# A nanobody against a DUF7832 domain-containing protein

A glutamate in a loop of this target, a DUF7832 domain-containing protein, meets residues from both CDR1 and CDR3 of the starting nanobody. Nearby lie aromatic side chains and a helix bearing further acidic groups. Every statement about binding here rests on a calculated score, and the structures, like the outcomes, are computed rather than measured.

Target sequence: MFEVIVYDKAKYHYDGDFPKDLSIDQAFVHTGMFLGWIIDNDLFSEEFEEDIEVEIQKFKSREVTGTQIYMECDGVFSNDMLNDEGNEFAQDYFDFENGLYLDDYEETFPEAKDVYDVKDSWENYEKIKKVIQKRNLDWMNQR

Starting nanobody: EVQLVESGGGLVQAGGSLRLSCVASGITSRLVFMAWYRQPPGNERDWVATIFHRYTYEADSVKGRFTVSRDNAKNTLYLQMNSLEPEDTATYYCWDIFRDIWGQGTLVTVSS

Predicted starting complex, target first:
Amino acid sequence: MFEVIVYDKAKYHYDGDFPKDLSIDQAFVHTGMFLGWIIDNDLFSEEFEEDIEVEIQKFKSREVTGTQIYMECDGVFSNDMLNDEGNEFAQDYFDFENGLYLDDYEETFPEAKDVYDVKDSWENYEKIKKVIQKRNLDWMNQR
Amino acid sequence: EVQLVESGGGLVQAGGSLRLSCVASGITSRLVFMAWYRQPPGNERDWVATIFHRYTYEADSVKGRFTVSRDNAKNTLYLQMNSLEPEDTATYYCWDIFRDIWGQGTLVTVSS
């Protein structure tokens, strides 16, 4: 029996407590960056690929960001979007309660006032992508 | 069975202070995404403050007077309330956003 695991919802962030000087779109960025890395490494599920194949190709050609794809997913990031390897890594690393992703994200963007204050740009994606890649390699070597 | 239990409410005169506690039981991981809400008598539940990761956010009506904080070693969320006003009278609830679990509430009454 597979249990559905929701890693994040953008709605958790923008309902009732979001910084007034930021676009609601900024609630999607931190998870959208991780989804972008998932896509660059082909760690998505077959079902996800079938649902958003065009968007995946647009991401790989850098026409749309991982944030924009996350918005197309209604701001829900869950285990049915990832393959088995992707889920194992996400549960150990991305999970906000057990993993280090938020700590790494903050360290990568020390000028940001909080997690929501990071611009959705390819420059910023490349910064966090390098961090995620190193964590993934370390994680694989320790398995 | 995760449970949240608020405490620290009571009757206080305007200008006074109270500290509310919310103790989480049945949780073995750190508390990352927690909030305080309040329900004034006869009104809807209103957002007061949120803590996410190491960042805090307060409603404009309480900014500068209320401070949310967390002690993960004790699995406890705090709300420090200073310069209390009669309009702060409400039942205060803590909420674990990821688990969608609410406490039972603690009543704060601020007399003029």

Residues are numbered sequentially along each chain, without an antibody numbering scheme. The glutamate is target Glu97. The binder's CDR2 reaches from target Asp17 across His13 and Leu102 to the acidic Asp103, Glu106 and Asp114.

## Arg30→Leu

This change in CDR1 is predicted to be neutral. The binder's arginine hydrogen-bonds to the backbone of target Phe96, Glu97 and Gly99 and forms a salt bridge with Asp103, whereas leucine only grazes Glu97. Binder Tyr55 also loses its hydrogen bond to target Glu106. Exposed polar contacts compete with water, which may explain why so little is lost overall. The starting design remains the running best.

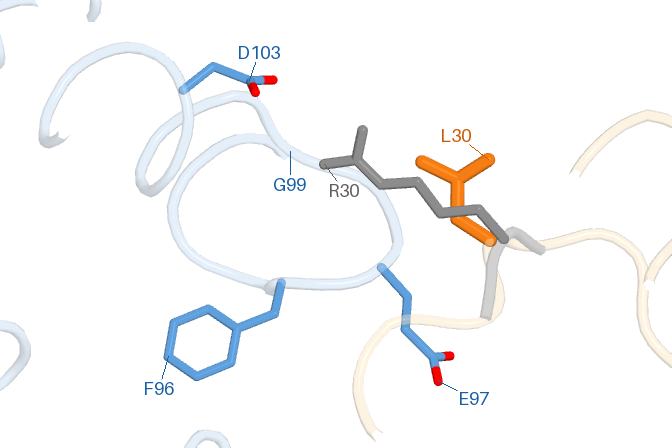
Arg30→Leu beside target Phe96, Glu97, Gly99 and Asp103, with the old side chain gray, the new one orange and the target's residues blue. The close-ups each come from a single predicted structure, whose polar contacts are dashed; some don't hold up in repeat predictions, and the text doesn't count them.

## Phe98→Met

Methionine comes out ahead in the prediction. In CDR3, phenylalanine rests against target Tyr12, Phe96 and Glu97; methionine keeps the aromatic partners and leaves the glutamate. A flexible, nonpolar chain may fit between the rings more comfortably than another rigid ring. This design becomes the running best.

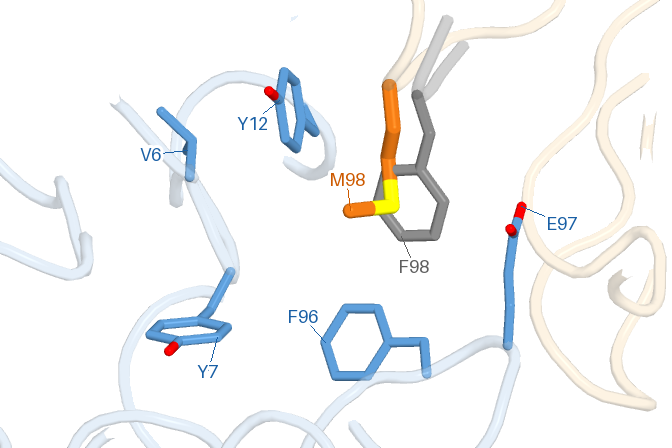
Phe98→Met with target Tyr12, Phe96 and Glu97.

## Ser29→Tyr + His53→Ile

Predicted binding is weaker with this pair. Tyrosine in CDR1 still touches target Glu97 but lacks the serine's hydrogen bond to it. In CDR2, isoleucine retains contact with target Leu102 while giving up the histidine's packing and hydrogen bonds with Asp103 and Glu106. Both changes deprive acidic residues of a partner, so either could be responsible, and neither is kept.

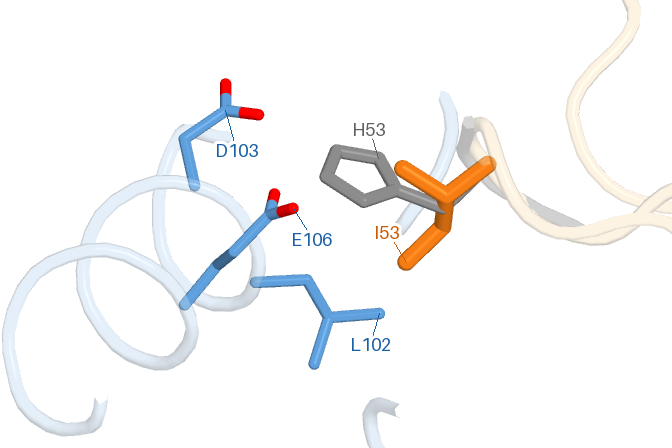
His53→Ile with target Leu102, Asp103 and Glu106.

## Arg54→Trp

Tryptophan here is predicted to be severely damaging. The CDR2 arginine lies against target Glu106 and pairs with its charge. The variant cannot be placed reliably on the target, so its contacts are unknown. A bulky, largely nonpolar ring may be a poor neighbor for this acidic helix. Arginine stays.

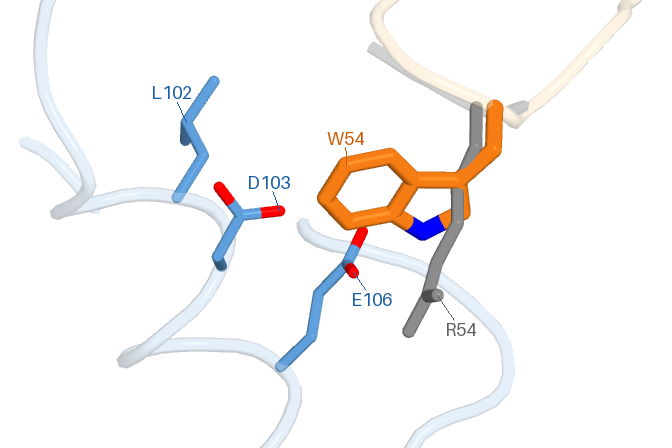
Arg54→Trp, laid onto the earlier design's pose, with target Leu102, Asp103 and Glu106.

## His53→Asn

Asparagine is predicted to be tolerated, with no clear gain. Like histidine, it touches target Leu102 and hydrogen-bonds to Asp103 and Glu106, suggesting that a compact polar donor serves this position. Elsewhere, binder Tyr55 trades its hydrogen bond to target Glu106 for contact with Val115, and binder Arg30 and Thr50 lose some contact. The running best is unchanged.

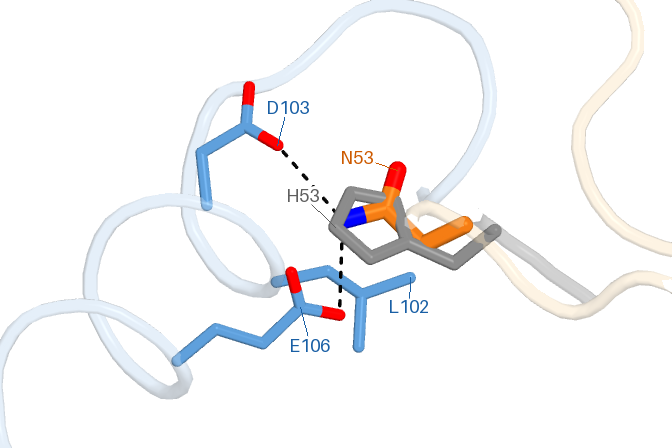
His53→Asn with target Leu102, Asp103 and Glu106.

## Phe33→Tyr

The tyrosine design is inferior by the score. Phenylalanine in CDR1 sits against target Tyr12 and His13. Tyrosine preserves that packing and adds hydrogen bonds to the backbone of both residues and to the His13 side chain. The contacts alone do not explain the decline; perhaps the hydroxyl costs more to strip of water than those bonds repay. Phenylalanine is retained.

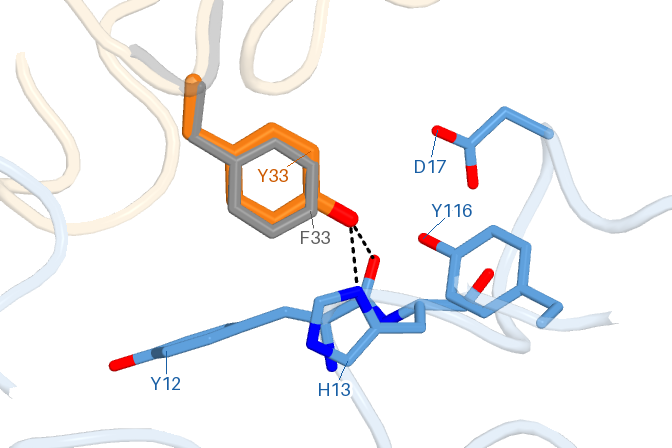
Phe33→Tyr with target Tyr12, His13, Asp17 and Tyr116.

## Arg30→Lys

Lysine leaves predicted binding about where it was. Although it conserves the positive charge, it reproduces neither the arginine's backbone hydrogen bonds to the target loop nor the salt bridge to Asp103, and merely brushes Glu97. As with leucine, the arginine's network appears dispensable, but there is no gain to carry forward.

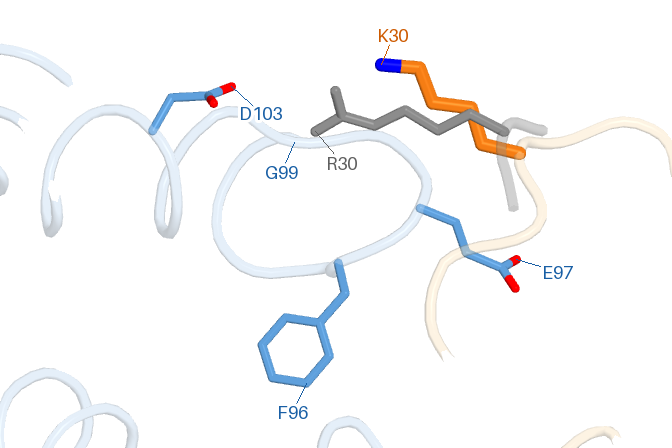
Arg30→Lys with target Phe96, Glu97, Gly99 and Asp103.

## Arg99→Pro

This design falls behind in the prediction and is set aside. The CDR3 arginine forms a salt bridge with target Glu97, while proline makes no lasting contact. Binder Met98 gains contact with target Tyr7, and the CDR1 contacts around Glu97 shift. The missing charge may matter because binder Asp96 also lies near that glutamate, although proline could equally be distorting the loop.

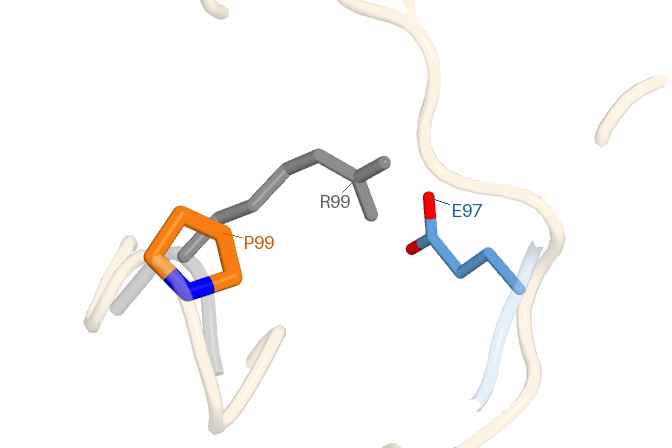
Arg99→Pro with target Glu97.

## Thr28→Asn + Tyr57→Trp

Together these changes are predicted to be beneficial. Position 28 in CDR1 has no persistent target contact with either side chain. In CDR2, tryptophan preserves the tyrosine's hydrogen bond to target Asp114 and contact with Tyr116, while packing against Phe18 and Asp114 in place of Pro19. Binder Arg54 gains a salt bridge to target Asp103, though binder Thr50 and Phe52 lose some packing. The larger ring is a plausible source of the gain, but neither change is tested alone. Both enter the running best.

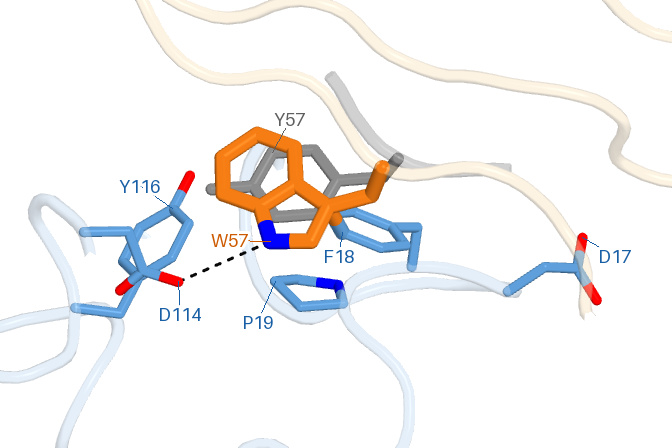
Tyr57→Trp with target Phe18, Pro19, Asp114 and Tyr116.

## Phe33→Gln

Predicted binding is much weaker with glutamine. It hydrogen-bonds to the backbone of target Tyr12 and to His13, but loses the phenylalanine's packing against His13. Taken with the tyrosine result, this suggests that the spot prefers a nonpolar ring to added hydrogen bonds. Phenylalanine again stays.

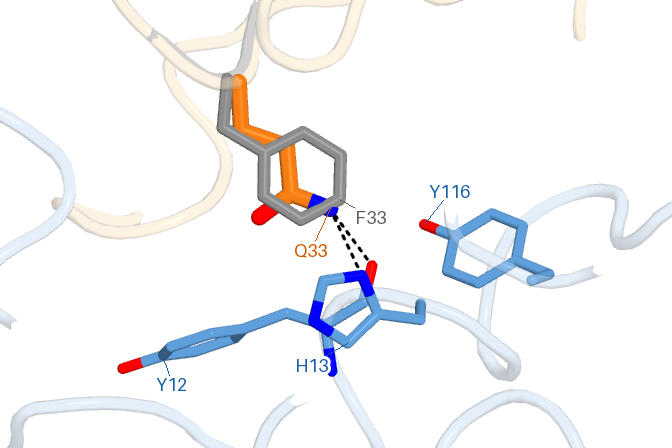
Phe33→Gln with target Tyr12, His13 and Tyr116.

## His53→Arg

Arginine is predicted to be strongly deleterious. It keeps contact with target Leu102 and replaces the histidine's hydrogen bonds to Asp103 and Glu106 with salt bridges. Meanwhile, binder Arg54 loses its own bridge to Asp103, and binder Arg30 and Trp57 lose hydrogen bonds to target Gly99 and Asp114, respectively. The long, charged chain probably disturbs its neighbors where histidine or asparagine fits. The change is dropped.

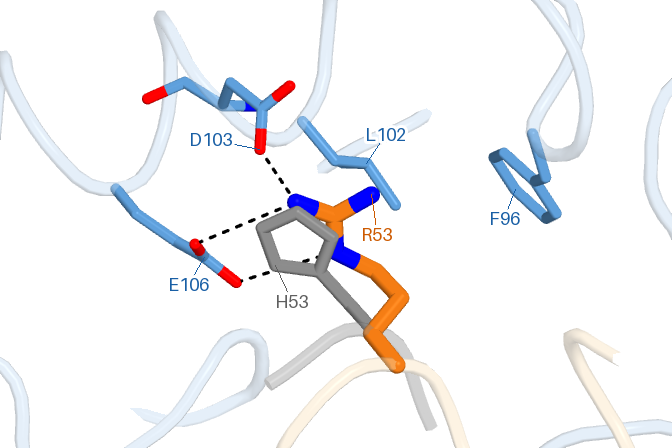
His53→Arg with target Leu102, Asp103 and Glu106.

## Tyr55→Trp

By the score, tryptophan is superior. The CDR2 tyrosine lies against target Glu106 and Asp114; the broader ring keeps these contacts and extends to Val115, which binder Trp57 now touches as well. Covering more of this nonpolar side chain probably helps. The design takes over as the running best.

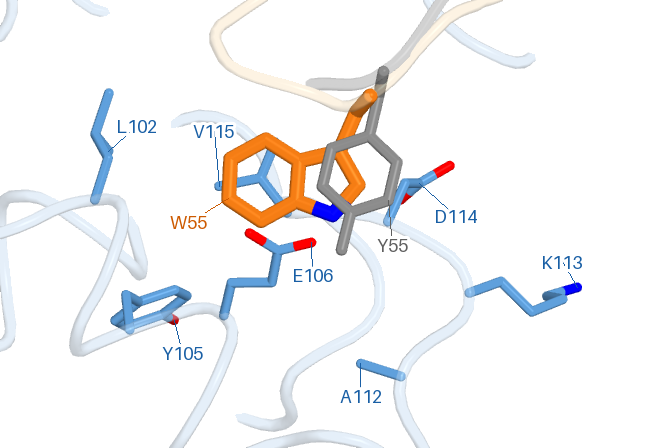
Tyr55→Trp with target Glu106, Asp114 and Val115.

## Phe33→Leu + Trp55→Tyr

The combination comes out behind in the prediction. Leucine touches target Tyr12 but no longer His13. Tyrosine reaches the same target residues as Trp55, yet binder Trp57 shifts from target Val115 to Pro19, and binder Phe52 and His53 gain contacts. Because the reversal at position 55 undoes a predicted improvement, the cost of leucine itself is uncertain. Neither change is adopted.

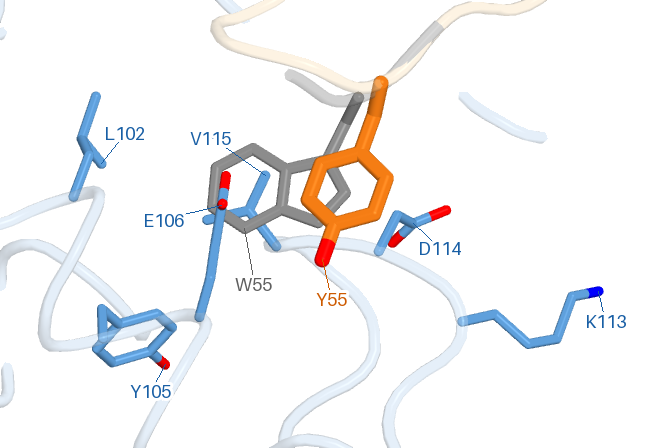
Trp55→Tyr with target Glu106, Asp114 and Val115.

## Ser29→Pro + Phe52→Tyr

These changes are jointly predicted to be damaging. Proline abandons the serine's hydrogen bond and packing with target Glu97, and neighboring binder Arg30 loses much of its polar network. In CDR2, tyrosine keeps the phenylalanine's contacts with target His13, Phe96, Leu102 and Val115 and adds a hydrogen bond to target His30. Either a constrained CDR1 or a hydroxyl in a largely nonpolar pocket could account for the result. The running best stands.

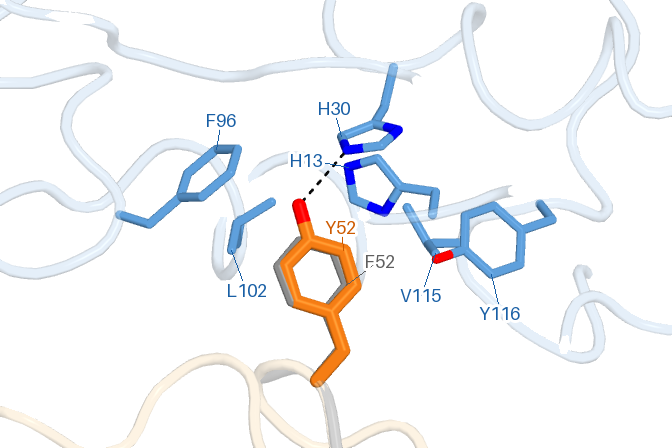
Phe52→Tyr with target His13, His30, Phe96, Leu102 and Val115.

## Trp57→Thr

With threonine, predicted binding is weaker. Tryptophan hydrogen-bonds to target Asp114 and covers Asp114, Val115 and Tyr116, while the short replacement scarcely reaches Pro19 and Asp114. A salt bridge between binder framework Asp60 and target Lys20 appears but does not make up the difference. This part of the target seems to need a large ring, and tryptophan is kept.

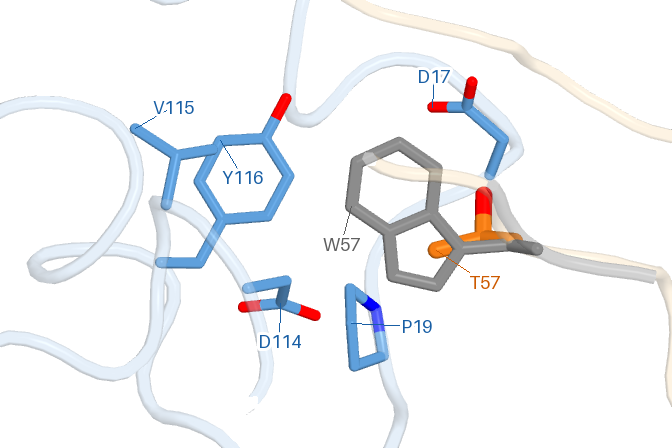
Trp57→Thr with target Pro19, Asp114, Val115 and Tyr116.

## Arg54→His

The prediction is essentially unchanged by histidine. The arginine's salt bridge to target Glu106 gives way to a hydrogen bond and packing with the same residue. A full positive charge therefore seems unnecessary, and the earlier tryptophan result may reflect bulk or low polarity. Arginine remains in the running best.

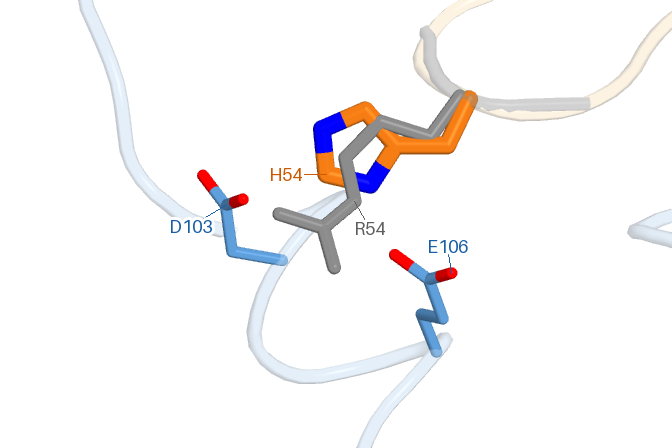
Arg54→His with target Asp103 and Glu106.

## Arg30→Lys + Arg99→Lys

The paired lysines are predicted to be tolerated, without advantage. Binder Lys30 still touches target Glu97 but exchanges the arginine's polar network for a hydrogen bond to target Asn98, and binder Ser29 loses its hydrogen bond to Glu97. Binder Lys99 preserves the salt bridge to that glutamate, suggesting that either basic side chain will serve. Neither change is carried forward.

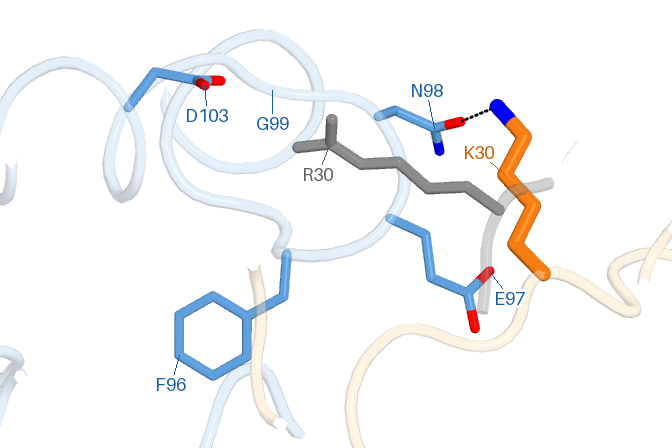
Arg30→Lys with target Phe96, Glu97, Asn98, Gly99 and Asp103.

## What this target wants from a binder

The best design overall carries Thr28→Asn + Tyr55→Trp + Tyr57→Trp + Phe98→Met. Its predicted binding is much stronger than that of the starting nanobody, and its interface is modelled with confidence.

Final nanobody: EVQLVESGGGLVQAGGSLRLSCVASGINSRLVFMAWYRQPPGNERDWVATIFHRWTWEADSVKGRFTVSRDNAKNTLYLQMNSLEPEDTATYYCWDIMRDIWGQGTLVTVSS

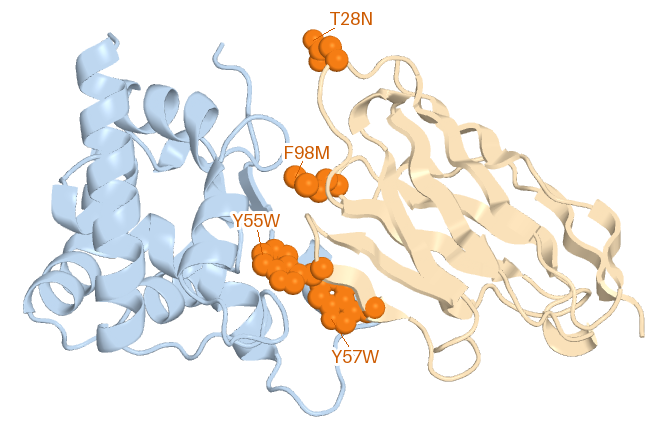
The final complex, with the target pale blue, the binder pale orange and the side chains that differ from the start as orange spheres.

The predictions favor broad, well-fitted packing. Binder tryptophans at 55 and 57 cover the target loop around Asp114 and Val115. Against target Tyr12, binder position 33 prefers phenylalanine, which also reaches His13, and position 98 prefers flexible methionine. Binder Phe52 occupies the pocket by target Phe96 and Leu102, though it is never varied alone.

At the acidic residues, the predictions favor polar partners of suitable size: histidine or asparagine at binder position 53, arginine or histidine at 54, and arginine or lysine at 99, facing target Glu97. Binder Ser29 also meets that glutamate, but its separate contribution is unresolved. Position 30 accepts leucine or lysine despite the arginine's extensive contacts.

The changes to avoid, according to the predictions, are polar groups at binder position 33, arginine at 53, tryptophan at 54, a small side chain such as threonine at 57 and proline at 99. On this surface, a new hydrogen bond or salt bridge is no guarantee of stronger predicted binding.